Student: The target is a crAss001_48 related protein from Enterobacteriaceae: MPPHQVRVIEELWQLRDRLENLNTFINGNGVIFASLEEGEKMLLRLQATHMADYADVLESRIAAFSLSTVSAGIKQ

The starting binder is this nanobody, numbered sequentially along its chain: QLQLQESGPGLVKPSETLSLTCTVSGGSISSGISNWGWIRQPPGKGLEWIGDIYNGVSPSYNPSLENRVTISVDTSKNQFSLKLSSVTAADTAVYYCARLLRLKGGIVKTLVRGQGTLVTVSS

A model of the two together, with the target as the first chain:
Amino acid sequence: MPPHQVRVIEELWQLRDRLENLNTFINGNGVIFASLEEGEKMLLRLQATHMADYADVLESRIAAFSLSTVSAGIKQ
Amino acid sequence: QLQLQESGPGLVKPSETLSLTCTVSGGSISSGISNWGWIRQPPGKGLEWIGDIYNGVSPSYNPSLENRVTISVDTSKNQFSLKLSSVTAADTAVYYCARLLRLKGGIVKTLVRGQGTLVTVSS
Repeated sequence: MPPHQVRVIEELWQLRDRLENLNTFINGNGVIFASLEEGEKMLLRLQATHMADYADVLESRIAAFSLSTVSAGIKQ
Repeated sequence: QLQLQESGPGLVKPSETLSLTCTVSGGSISSGISNWGWIRQPPGKGLEWIGDIYNGVSPSYNPSLENRVTISVDTSKNQFSLKLSSVTAADTAVYYCARLLRLKGGIVKTLVRGQGTLVTVSS
């Protein structure tokens, strides 16, 4: 597998991990998030939206790679 | 180069537990964020995702099998394993271990795959 394709796959893995942590912070009913100014809360939610859209783009790029494909018949 | 090799018994009796081990060489299971898992191909049929473990701690399983499947990691041996309980003839297949990536729509891409090992369930 070409090195640049490896980097795209690893970027998606890292992005998914960071997005999960951000969503936990935003949605976890924690005191720190609740105490932020509304403008900062709005920017964090927007950041999560952009990270999710970026992840979708990376998935589309990876779907075009010549990799072995297995279908589980389930939605992820 | 990262290489994966399946090992375990090729014959399992009905109702017993199928147990396979994947040995990883040329890289470390613990060196980065990744999914390590198992797929199988029954004779004359397509490939089926069994499950994987994310980052050594978060397992995910095919819903049709999840009551019977356990995937675990031994980082000290650089190995991960499959246990499939209560097997029947329907579990006869070639079993592959893989480094894999799950995408939307139930699509699973295999980045690196082992050679495969035939497991036959028979009396």

How does it sit?

Tutor: Its CDR1 and CDR2 loops meet a target helix around W13 and D17. CDR3 lays L101, L103 and L111 against the helical surface, then pairs with a target strand: binder G106, V108 and T110 form backbone hydrogen bonds with target A72, V70 and S68. Binder K109 reaches between helix and strand. All structures and outcomes here are computed by a prediction model, with nothing measured in a lab.

Student: Taking that as the template, what do R99I, G105R and K109T do together?

Tutor: Predicted affinity falls. Binder R99 rests on target W13, G105 grazes target K75, and K109 hydrogen-bonds to target T69 and the A63 backbone. The variant cannot be placed reliably, and no single mutation can be blamed.

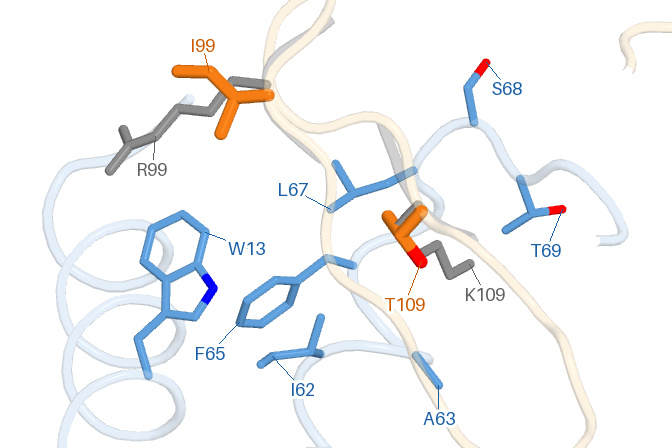
K109T and R99I near target W13, A63 and T69, with old side chains gray, new ones orange and target residues blue. These views use one predicted model apiece and draw its polar contacts as dashes; the text counts only contacts that most of the models share.

Student: What about G106V?

Tutor: It ranks lower. The glycine bonds to the backbone of target A72, while the valine variant has no dependable pose. A branched side chain may restrict the loop's shape.

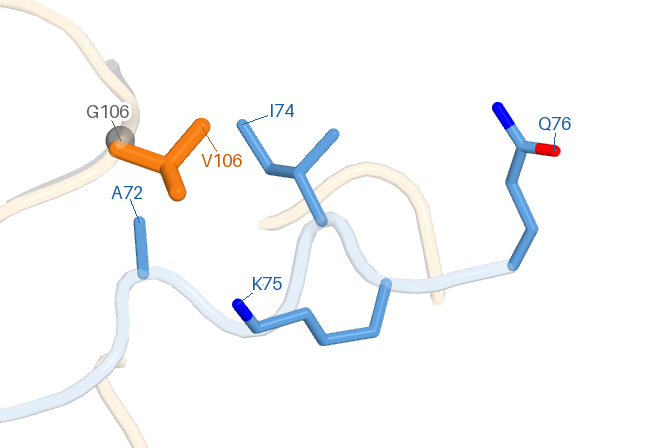
G106V beside target A72, I74 and K75.

Student: And R99S?

Tutor: It is predicted to be harmless, but no better, so the template stays. Serine only brushes target W13, and binder T110 loses a hydrogen bond to target S68. Arginine's packing seems dispensable here.

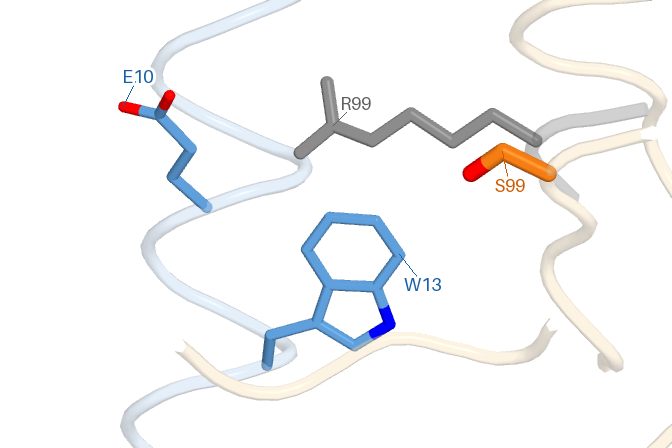
R99S with target E10 and W13.

Student: What does S34G do in CDR1?

Tutor: Predicted affinity rises, making this the template. Glycine gives up most of serine's contact with target W13, and binder N35 and R99 also let go of that ring. Binder Y54 now packs against it, while I33 shifts from target D17 to E10. Removing the side chain may let the loops settle better.

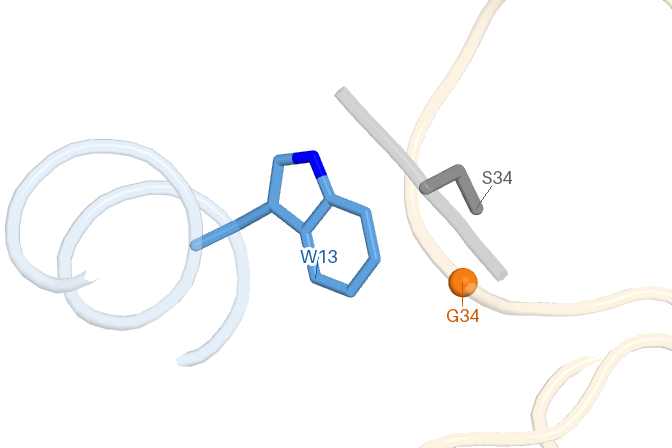
S34G next to target W13.

Student: How does K109L fare?

Tutor: It is less likely to bind, by the model. The template's lysine lies against target I62, A63, L67 and T69, hydrogen-bonding to T69 and the backbones of A63 and F65. Leucine's side chain cannot donate such bonds and keeps only the L67 contact. Binder L101 and L103 lose some helix packing too.

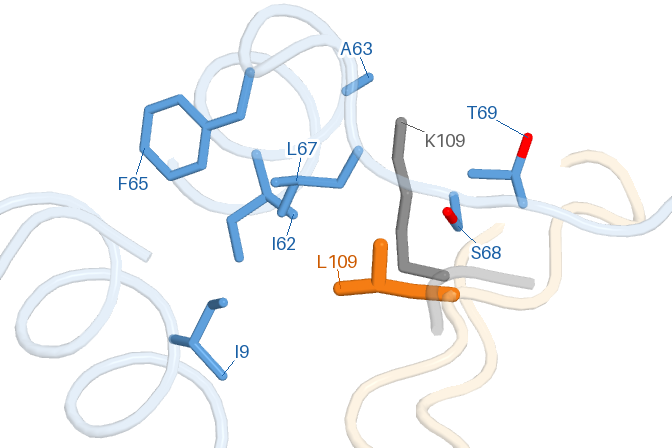
K109L among target A63, F65, L67 and T69.

Student: And a polar residue there, K109N?

Tutor: Predicted affinity falls sharply, with no trustworthy pose. Asparagine can donate hydrogen bonds, but it is uncharged and probably too short to reach lysine's partners.

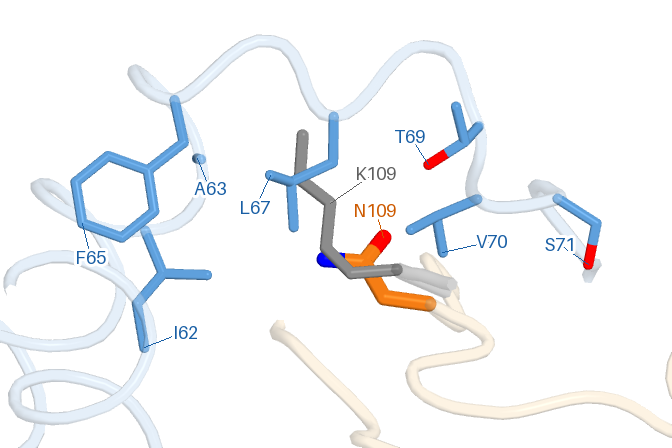
K109N with target A63, F65 and T69.

Student: What comes of combining G34T, L103Y and G106A?

Tutor: That step ranks far lower. It replaces glycines beside target W13 and A72, and enlarges a leucine nestled against target E59, I62 and A63. Crowding is plausible, but the placement is too uncertain to show it.

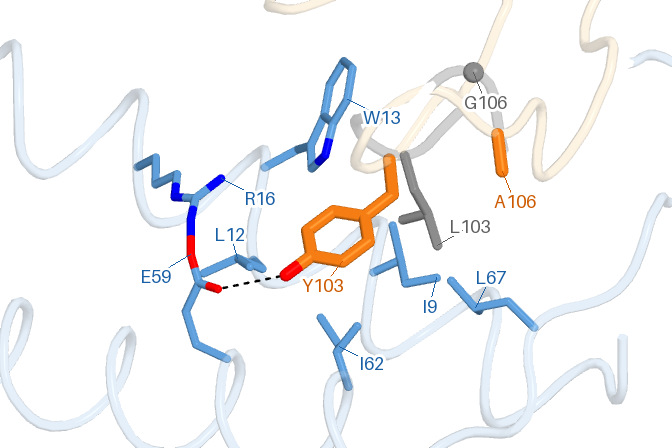
L103Y and G106A, with target R16, E59 and I62.

Student: What about T110I?

Tutor: It is predicted to be helpful and joins the template. Both residues touch target S68 and share its backbone hydrogen bond, so the contacts don't explain the gain. Isoleucine may keep the strand-friendly branching while covering more surface.

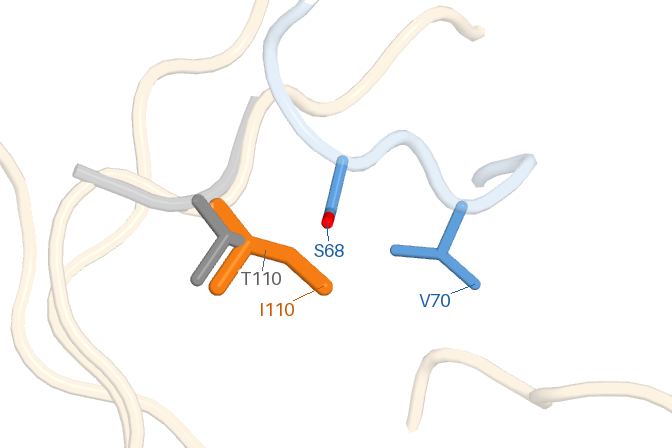
T110I alongside target S68 and V70.

Student: And G106Y?

Tutor: The model finds binding much less likely and offers no reliable pose. As with valine, a side chain may disturb the backbone geometry that lets glycine pair with target A72.

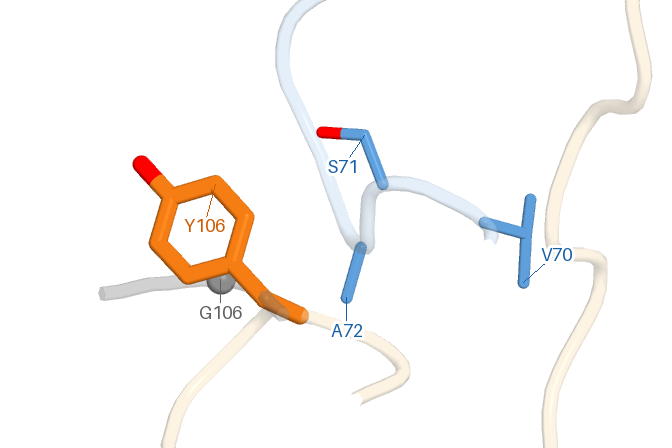
G106Y overlaid on the template's pose, by target V70, S71 and A72.

Student: What happens with G34F?

Tutor: Predicted affinity falls. Phenylalanine packs against target W13, which glycine hardly reaches, and binder R99 and L111 gain contacts as well. However, binder Y54 leaves W13 and I33 leaves target E10, undoing contacts that came with S34G. Room around the tryptophan may matter more than extra packing.

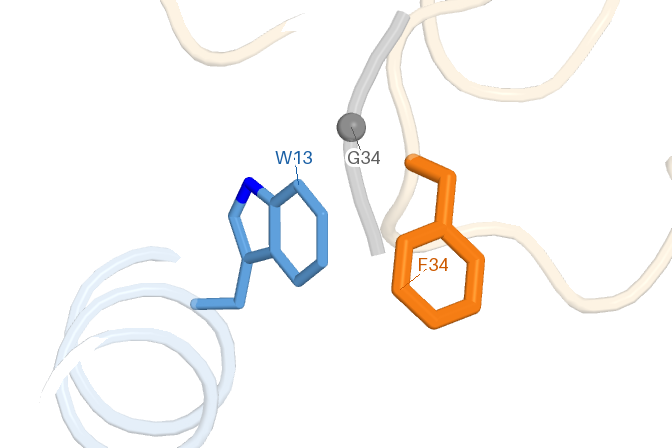
G34F beside target W13.

Student: How about S58K, R102P and V108I?

Tutor: The trio ranks higher and is carried forward. Binder position 58 has no consistent target contact either way, and proline keeps the backbone hydrogen bond to target R16. Isoleucine, like valine, pairs with target V70 and lies against V70 and A72. Its extra carbon might fill that patch better, but no mutation is isolated.

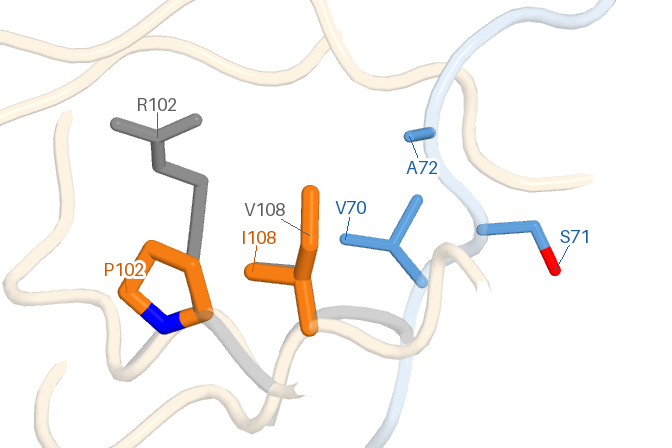
V108I and R102P, with target V70, S71 and A72.

Student: Then P102D?

Tutor: It is predicted to be harmful. The backbone bond to target R16 persists, so the contacts give no reason. A negative charge may be unwelcome in a loop that approaches target D56 and E59.

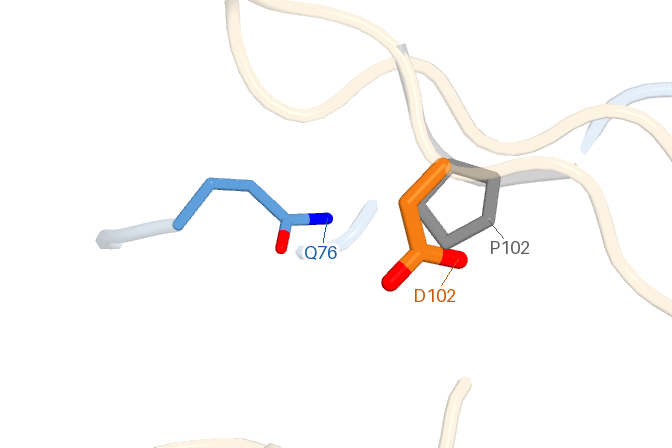
P102D, shown with target Q76.

Student: What do Y54I, I108P and K109D do?

Tutor: Predicted affinity drops steeply, leaving no credible pose. Binder Y54 touches target W13 and hydrogen-bonds to E20, a bond isoleucine's side chain cannot make. Proline lacks the backbone NH for pairing with target V70, and aspartate reverses lysine's charge. Any of these could contribute.

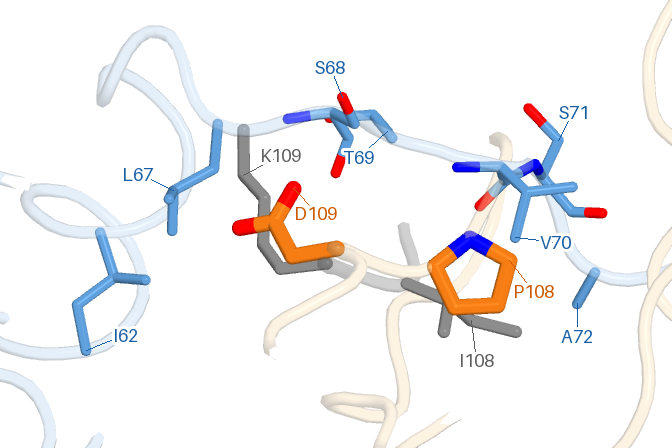
K109D and I108P overlaid on the template's pose, near target L67, T69 and V70.

Student: And Y54W, L101M and L103N?

Tutor: This variant is far less likely to bind, by the model, and its position is unresolved. In the template, Y54 and L101 both touch target W13, while L103 covers target E59, I62 and A63. Reshaping that packing and making part of it polar may spoil the fit.

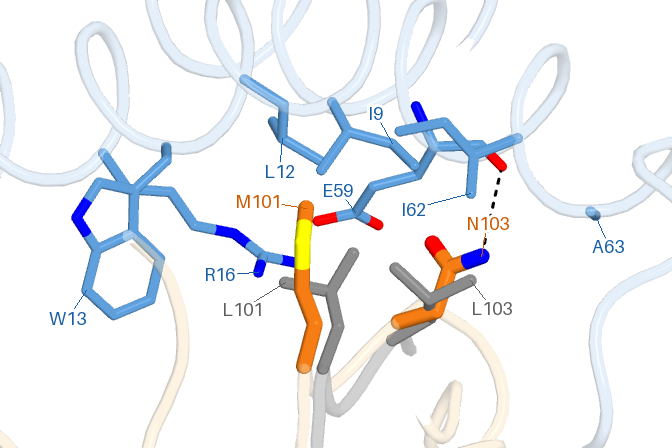
L101M and L103N among target I9, W13, E59 and I62.

Student: What does K109D do alone?

Tutor: It ranks far lower. Aspartate retains only the contact with target L67, losing all of lysine's hydrogen bonds, and binder L103 slips off target A63. Backbone carbonyls that suit a positive amine would be expected to repel a carboxylate.

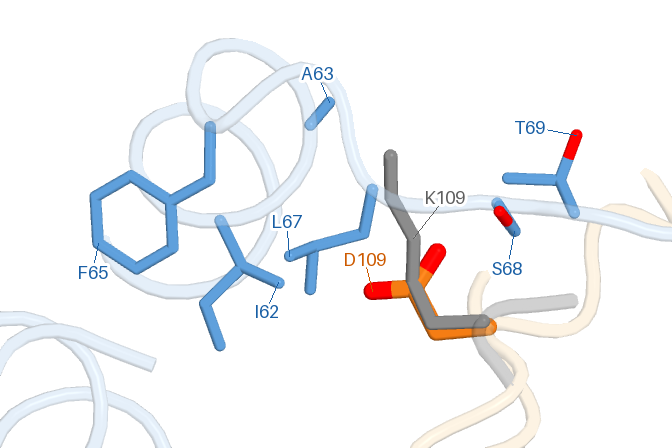
K109D near target A63, F65, L67 and T69.

Student: What about G106V, I108H and K109L together?

Tutor: They are predicted to be harmful. Valine loses the backbone bond to target A72. Histidine still pairs with target V70 but loses the packing, and leucine touches target I9 and L67 without lysine's hydrogen bonds. New contacts from binder framework residues I39 and W49 to the target strand apparently don't compensate.

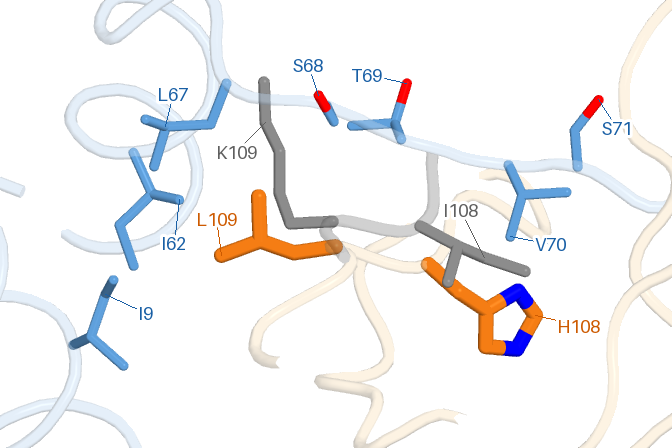
K109L and I108H with target I9, L67 and V70.

Student: And G32L, L101V and P102R?

Tutor: Predicted affinity rises, and all are kept. Binder position 32 goes from grazing target W13 to grazing E10. Valine holds target I9 and W13 but releases I62, and arginine keeps the backbone bond to target R16. Binder N35 and Y54 gain hydrogen bonds to target W13 and D17, while K109 loses target I62 and F65. A better fit along the W13 helix may be responsible, though the credit cannot be divided.

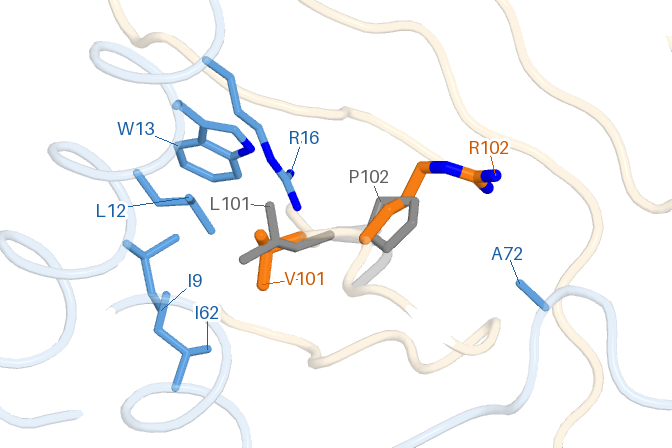
L101V and P102R near target I9, W13 and R16.

Student: Which design ranks highest overall?

Tutor: That one, far above the start, carrying G32L, S34G, S58K, L101V, V108I and T110I: QLQLQESGPGLVKPSETLSLTCTVSGGSISSLIGNWGWIRQPPGKGLEWIGDIYNGVKPSYNPSLENRVTISVDTSKNQFSLKLSSVTAADTAVYYCARLVRLKGGIIKILVRGQGTLVTVSS

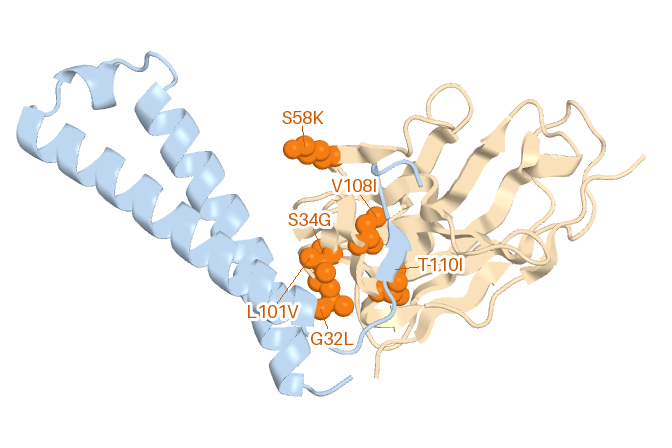
The whole final complex, with the target pale blue, the binder pale orange and side chains that differ from the start as orange spheres.

Student: So what does this target want from a binder?

Tutor: The predictions favor a CDR3 that pairs backbone to backbone with target S68, V70 and A72, using glycine at 106 and branched hydrophobic residues at 108 and 110. They favor lysine at binder 109, bonding to target T69 and the A63 backbone; leucine, asparagine and aspartate each rank lower.

On the helices, they favor aliphatic side chains at binder 101, 103 and 111, covering target I9, W13, I62 and A63. Binder I33, N35 and Y54 gather around target W13, with glycine at 34 apparently leaving room. Binder 99 tolerates serine in the starting design, although its arginine forms a salt bridge with target E10 in the final one. For predicted affinity, avoid bulk at binder 34 and 106, aspartate at 102, and replacing K109.